A tyrosine on a strand of the target, a TNase-like domain-containing protein from a Poribacteria bacterium, marks a site built from strands and neighbouring loops. An 83-residue minibinder lies across this site with its first and third helices. Nothing here is assayed: every structure and every effect on binding is a model's prediction.

Target sequence: MNEYSTYVTSVIGGDTFNTSINTSIQTVRLANINAPESGTPQGQKSANYLKMLVEGKRVVIKSVATDVYGRVVAHVWQYADGVYVNQMMVDSGHADWV

Starting binder sequence: MSKKERAKKALIELLFTIFINRIEDGLKDFPALTPSERRKLKDALRFLRENEPNEESYKKALAAMDVVDDIIKKEKALQKAAQ

Backbone model:
């Protein structure tokens, strides 16, 4: 099954973060959303918001694809609170649905 | 030790830090934990502090964190229901 939970080790950008799986880094891309580009002020604000939501926390990941960069494309929920992270990024104004 | 083995060790060390922080926050954030629940968090914390991060201890740490995270999830749900 392609649903599991793990811990977020670092946030890379407003739609991308690293996790651990079997003692290896797994990069996850939030499905169906697009955050502003890294290196812009909006992109940094977006990344900081995602950090507050997930960094150092346990998340539930439901994988829907692997992209051409080898990233897991997924829907993501906070483990304890059940917050749907993809939606929260859009609702906060830090990402757009694609 | 190879680059691959060093990277794995560093990841496990980071995860131990993350686990310790989560348990410490749980003990601080949930004063209504039962004595049994509080002991489970303290036992997990002691294990993480007293054992070197490596593949063997990591497997035990993951098992301990499953217990800890379920307790935290239950307590968050109880707090939410009391609002």
């Amino acid at each position: 099954m392609n649903e599991y939970s793990t811990y977020v080790t670092s946030v890379i950008g407003g739609d991308t973060f690293n996790t651990s799986i079997n003692t290896s880094i797994q990069t996850v891309r939030l499905a169906n959303i697009n955050a502003p580009e890294s290196g812009t002020p909006q992109g940094q604000k977006s990344a900081n918001y995602l950090k507050m939501l997930v960094e150092g926390k346990r998340v539930v990941i439901k994988s829907v694809a692997t992209d051409v960069y080898g990233r897991v494309v997924a829907h993501v929920w906070q483990y304890a609170d059940g917050v749907y992270v993809n939606q929260m990024m859009v609702d906060s104004g830090h990402a757009d649905w694609v | 030790m190879s680059k691959k083995e060093r990277a794995k060790k560093a990841l496990i060390e980071l995860l131990f830090t993350i686990f310790i922080n989560r348990i410490e926050d749980g003990l601080k954030d949930f004063p209504a934990l039962t004595p049994s629940e509080r002991r489970k968090l303290k036992d997990a914390l002691r294990f993480l502090r007293e054992n070197e991060p490596n593949e063997e201890s990591y497997k035990k740490a993951l098992a301990a964190m499953d217990v800890v995270d379920d307790i935290i999830k239950k307590e968050k749900a109880l707090q939410k229901a009391a609002q």

Each step makes one replacement in the reference, the best binder so far, which at first is the starting sequence.

## Step 1: binder position 73

Problem: Is p.Lys73Trp a neutral change as far as binding goes?

Solution: No, it is predicted to be detrimental. Lys73, in helix 3, rests against target loop residues Tyr79 and Ala80. With tryptophan the binder cannot be placed reliably, perhaps because the ring is too bulky. Lysine stays.

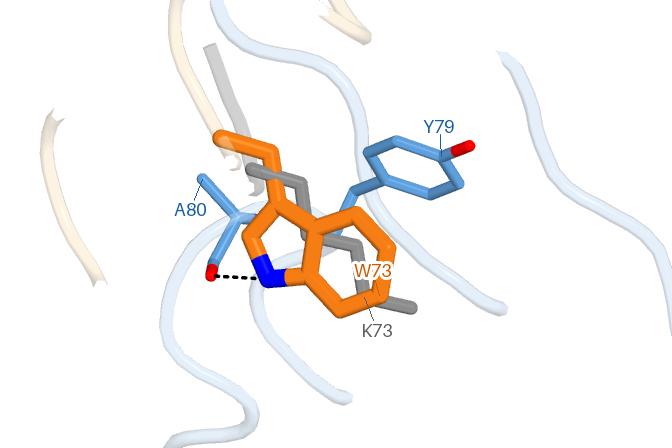
The p.Lys73Trp replacement, with the old side chain gray, the new one orange, and target Tyr79 and Ala80 blue. Here and below, any dashes link polar atoms that lie close in one sampled model; a bond that most other predictions lack is treated as absent in the text.

## Step 2: binder position 69

Problem: Does p.Asp69Gln tend to improve or spoil binding?

Solution: It tends to spoil predicted binding. Asp69, in helix 3, hydrogen-bonds to target Tyr7, forms a salt bridge with target Arg58, and touches target Tyr79. Glutamine lacks the charge for that bridge, which may explain why the complex becomes uncertain. Aspartate stays.

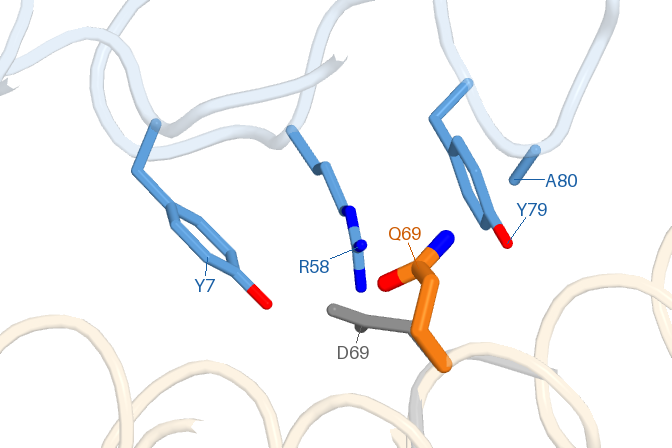
The p.Asp69Gln variant laid onto the reference pose, with target Tyr7, Arg58 and Tyr79.

## Step 3: binder position 8

Problem: Is p.Lys8Ser something I'd regret ordering?

Solution: No, it improves predicted binding. In helix 1, Lys8 only leans on target Thr23, whereas serine hydrogen-bonds to that loop residue's backbone. Binder Tyr58 also gains a hydrogen bond to the backbone of target Asn22. Either bond may help in this particular design. Ser8 enters the reference.

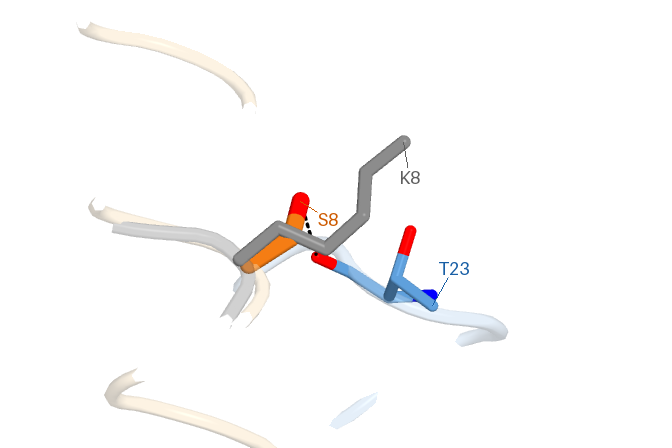
The p.Lys8Ser replacement beside target Thr23.

## Step 4: binder position 22

Problem: Is p.Arg22Phe neutral for binding?

Solution: No, the model finds it detrimental. Arg22, in helix 1, lies against target Tyr7, but phenylalanine finds no lasting partner. Binder Ile12 gains contact with target Thr23, while binder Tyr58 loses its bond to the target backbone. The losses seem to outweigh the gain, and the reference stands.

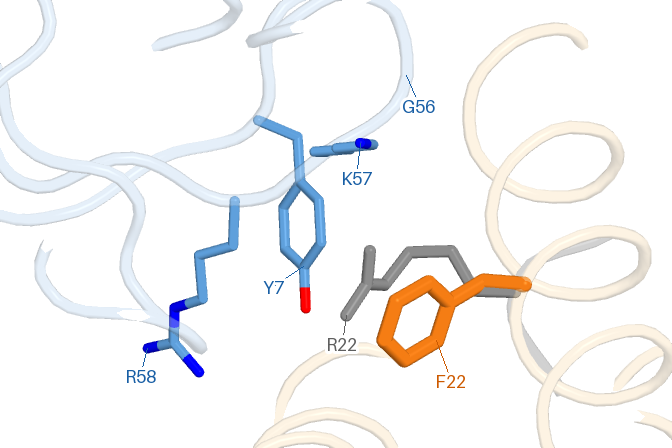
The p.Arg22Phe replacement with target Tyr7, Gly56, Lys57 and Arg58.

## Step 5: binder position 19

Problem: Could you tell me whether p.Phe19Tyr improves or spoils binding?

Solution: It is predicted to spoil it badly. Phe19, in helix 1, sits against target Tyr7, and adding a hydroxyl leaves no dependable binding arrangement. The spot may lack room or a partner for a polar group. Phenylalanine stays.

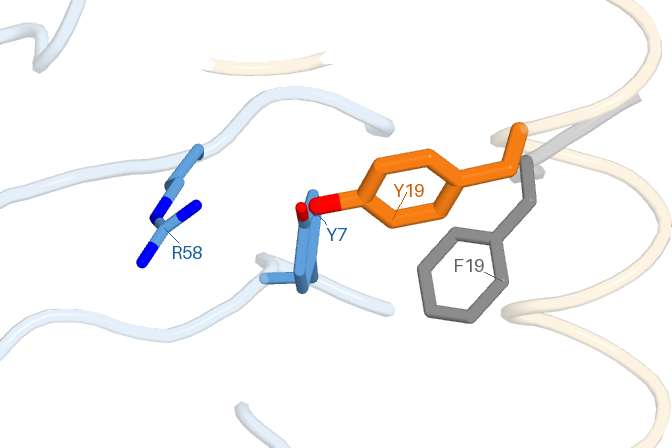
The p.Phe19Tyr variant laid onto the reference pose, with target Tyr7 and Arg58.

## Step 6: binder position 14

Problem: Would I regret ordering p.Leu14Lys, binding-wise?

Solution: No, modelled binding improves. Leu14, in helix 1, touches target strand residue Thr9. Lysine keeps that contact and adds a hydrogen bond to the same residue's backbone. Its carbon chain plausibly stands in for leucine while its amine supplies the bond. Lys14 joins Ser8 in the reference.

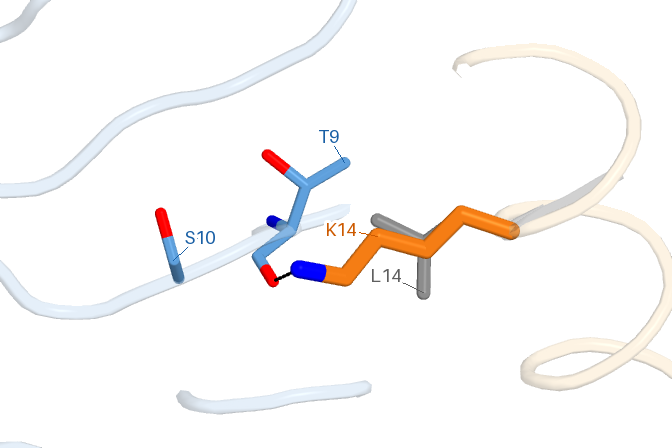
The p.Leu14Lys replacement beside target Thr9 and Ser10.

## Step 7: binder position 22

Problem: Is p.Arg22Lys a neutral change for binding?

Solution: No, it is expected to be detrimental. Where arginine rests on target Tyr7, lysine only grazes target Tyr7 and Arg58, although binder Leu11 gains contact with target Thr9. Positive charge alone apparently cannot make up for the faded contact. The reference is unchanged.

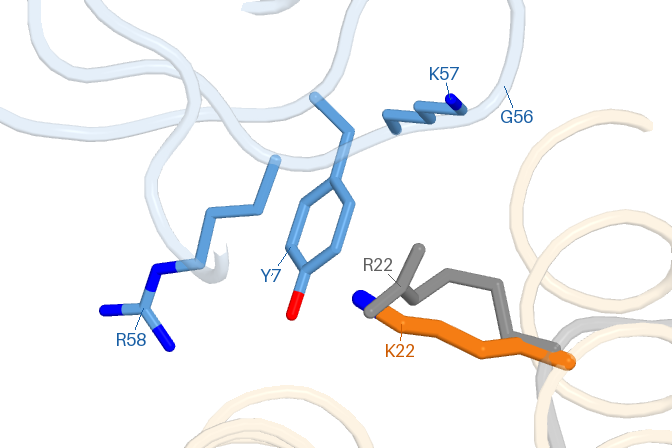
The p.Arg22Lys replacement with target Tyr7, Gly56, Lys57 and Arg58.

## Step 8: binder position 58

Problem: Does p.Tyr58Ser tend to improve or spoil binding?

Solution: It spoils predicted binding severely. Binder Tyr58, in helix 3, lies against target Thr23 and hydrogen-bonds to the backbone of target Asn22. Serine keeps a hydroxyl but is probably too short for either contact, and the binder's placement becomes doubtful. Tyrosine stays.

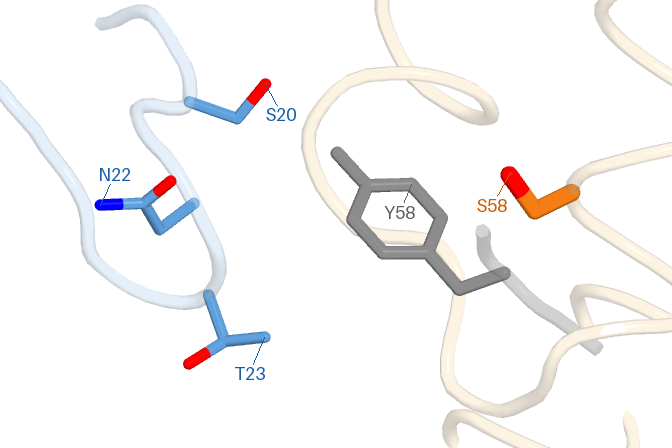
The p.Tyr58Ser variant laid onto the reference pose, with target Ser20, Asn22 and Thr23.

## Step 9: binder position 58

Problem: Is p.Tyr58Asn something I'd regret ordering?

Solution: Probably; computed binding gets much worse, and no trustworthy complex emerges. Asparagine, like serine, can form hydrogen bonds, so the missing ingredient is likely the ring's reach and its surface against target Thr23. Tyrosine is again retained.

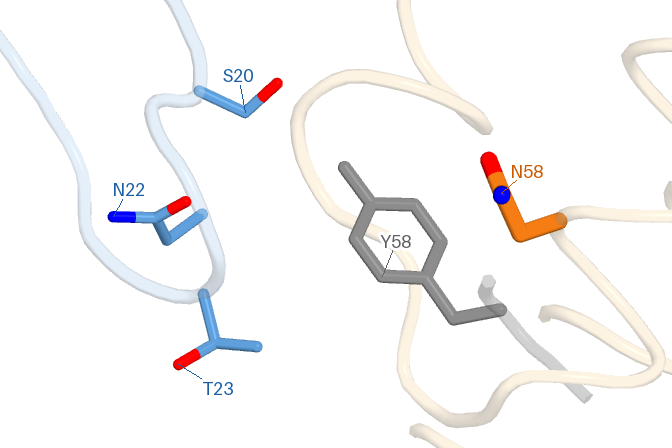
The p.Tyr58Asn variant laid onto the reference pose, with target Ser20, Asn22 and Thr23.

## Step 10: binder position 73

Problem: Is p.Lys73Val neutral as far as binding goes?

Solution: Yes, it is predicted to be about neutral. Valine keeps lysine's contacts with target Tyr79 and Ala80, though binder Asp69 loses its packing against target Tyr7. Taken with the tryptophan result, this suggests that fit matters more than charge here. The reference keeps lysine.

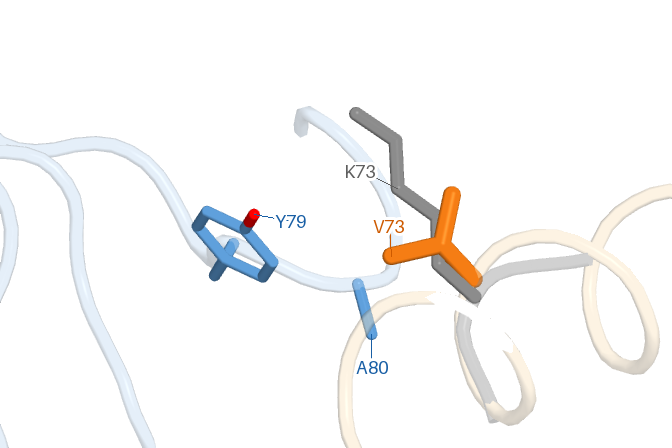
The p.Lys73Val replacement beside target Tyr79 and Ala80.

## Step 11: binder position 69

Problem: Could you tell me whether p.Asp69Met improves or spoils binding?

Solution: It is expected to spoil it greatly, and the binder has no reliable placement. Methionine cannot reproduce aspartate's polar bonds to target Tyr7 and Arg58. As with glutamine, losing the short, charged side chain is the likely cause. Aspartate stays.

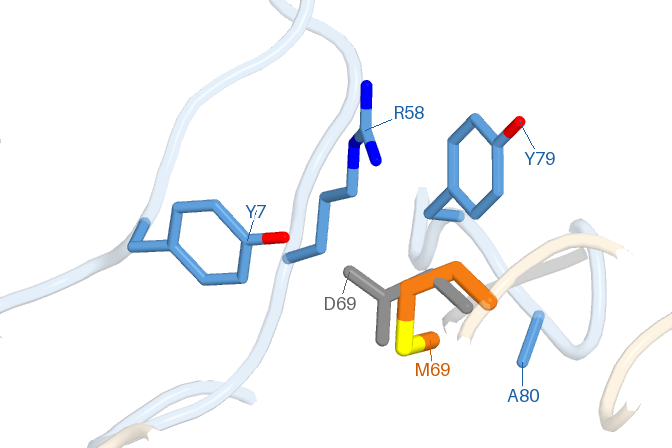
The p.Asp69Met variant laid onto the reference pose, with target Tyr7, Arg58 and Tyr79.

## Step 12: binder position 19

Problem: Would I regret ordering p.Phe19Arg?

Solution: Probably; predicted binding gets far worse. A flexible, charged chain replaces the ring that meets target Tyr7, and the complex becomes uncertain. This fits a preference for a nonpolar side chain here. The reference keeps phenylalanine.

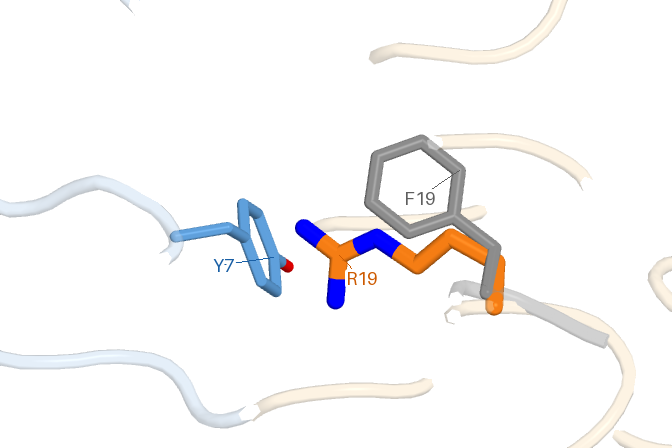
The p.Phe19Arg variant laid onto the reference pose, with target Tyr7.

## Step 13: binder position 19

Problem: Is p.Phe19Tyr neutral now that the reference carries Lys14?

Solution: No, it is again predicted to be strongly detrimental, with no dependable pose. The bond from binder Lys14 does not appear to offset a hydroxyl on the ring facing target Tyr7. Phenylalanine remains.

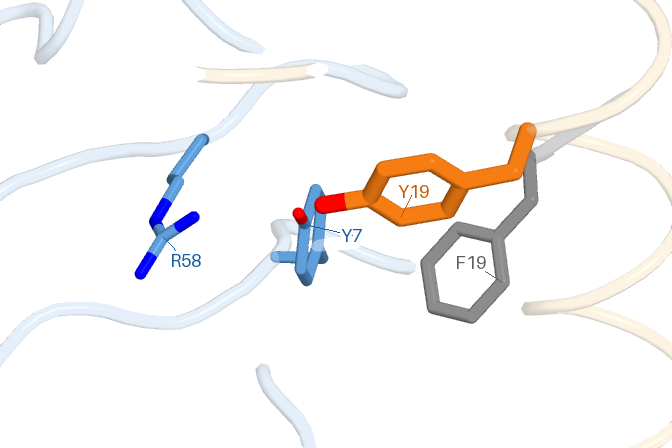
The p.Phe19Tyr variant laid onto the reference pose, near target Tyr7 and Arg58.

## Step 14: binder position 66

Problem: Does p.Asp66Phe tend to improve or spoil binding?

Solution: It spoils modelled binding badly. Asp66, in helix 3, forms a salt bridge with target Arg58, and with phenylalanine the binder's position is unclear. Lost charge, added bulk or both could be responsible. Aspartate stays.

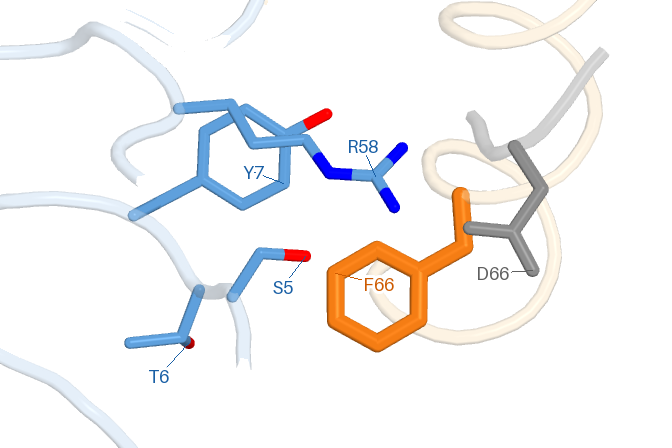
The p.Asp66Phe replacement with target Ser5, Thr6, Tyr7 and Arg58.

## Step 15: binder position 22

Problem: Is p.Arg22Asn something I'd regret ordering, binding-wise?

Solution: No, it greatly improves predicted binding. Arginine's contact with target Tyr7 gives way to a hydrogen bond from asparagine to the backbone of target Gly56. Binder Asp25, one helical turn along, gains a salt bridge with target Lys57. Unlike phenylalanine or lysine, the short amide seems to trade the old contact for better ones. Asn22 enters the reference.

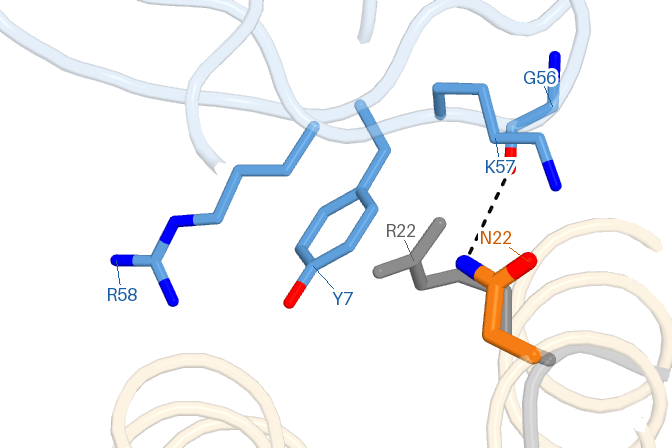
The p.Arg22Asn replacement with target Tyr7, Gly56, Lys57 and Arg58.

## Step 16: binder position 8

Problem: Is p.Ser8Lys, which restores the starting residue, neutral for binding?

Solution: Yes, it is roughly neutral in the prediction. Serine's hydrogen bond to the backbone of target Thr23 reverts to simple packing. Its earlier advantage may depend on the rest of the binder, though the contacts do not show why. Serine stays.

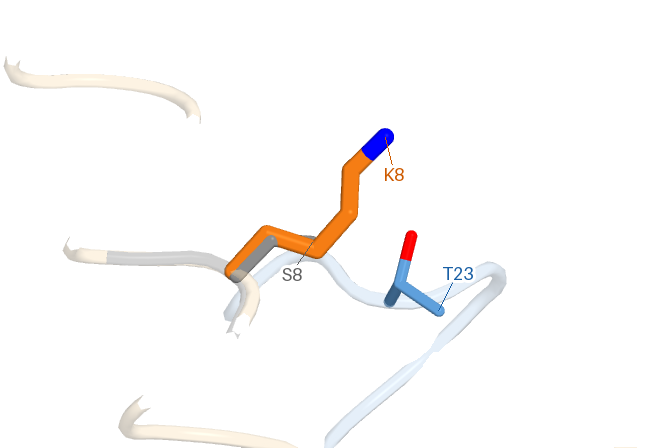
The p.Ser8Lys replacement beside target Thr23.

## What this target wants

The best design carries p.Lys8Ser, p.Leu14Lys and p.Arg22Asn. It is predicted to bind far better than the start, and its interface is modelled with confidence.

Final binder sequence: MSKKERASKALIEKLFTIFINNIEDGLKDFPALTPSERRKLKDALRFLRENEPNEESYKKALAAMDVVDDIIKKEKALQKAAQ

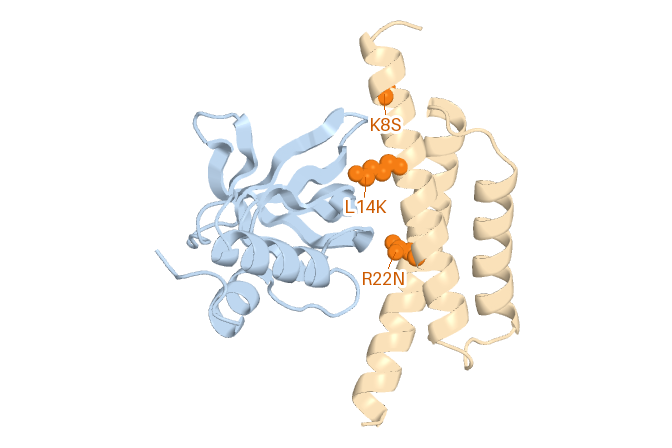
The whole final complex, with the target pale blue, the binder pale orange, and side chains that differ from the start as orange spheres.

On binder helix 1, the predictions favor polar side chains that reach the target's backbone: above all Asn22 to target Gly56, accompanied by the bridge from binder Asp25 to target Lys57, and also Lys14 to target Thr9. Position 8 accepts serine or lysine in the final design. Binder Phe19 is favored as a nonpolar ring against target Tyr7. Binder Leu11, Ile12, Leu15 and Ile18 supply further packing, but no step tests them.

On binder helix 3, the predictions favor Tyr58 against target Thr23, and aspartates at 66 and 69 paired with target Arg58. Lysine or valine suits position 73, beside target Tyr79 and Ala80.

They argue against tyrosine or arginine at binder position 19, phenylalanine or lysine at 22, small polar residues at 58, uncharged replacements at 66 or 69, and tryptophan at 73.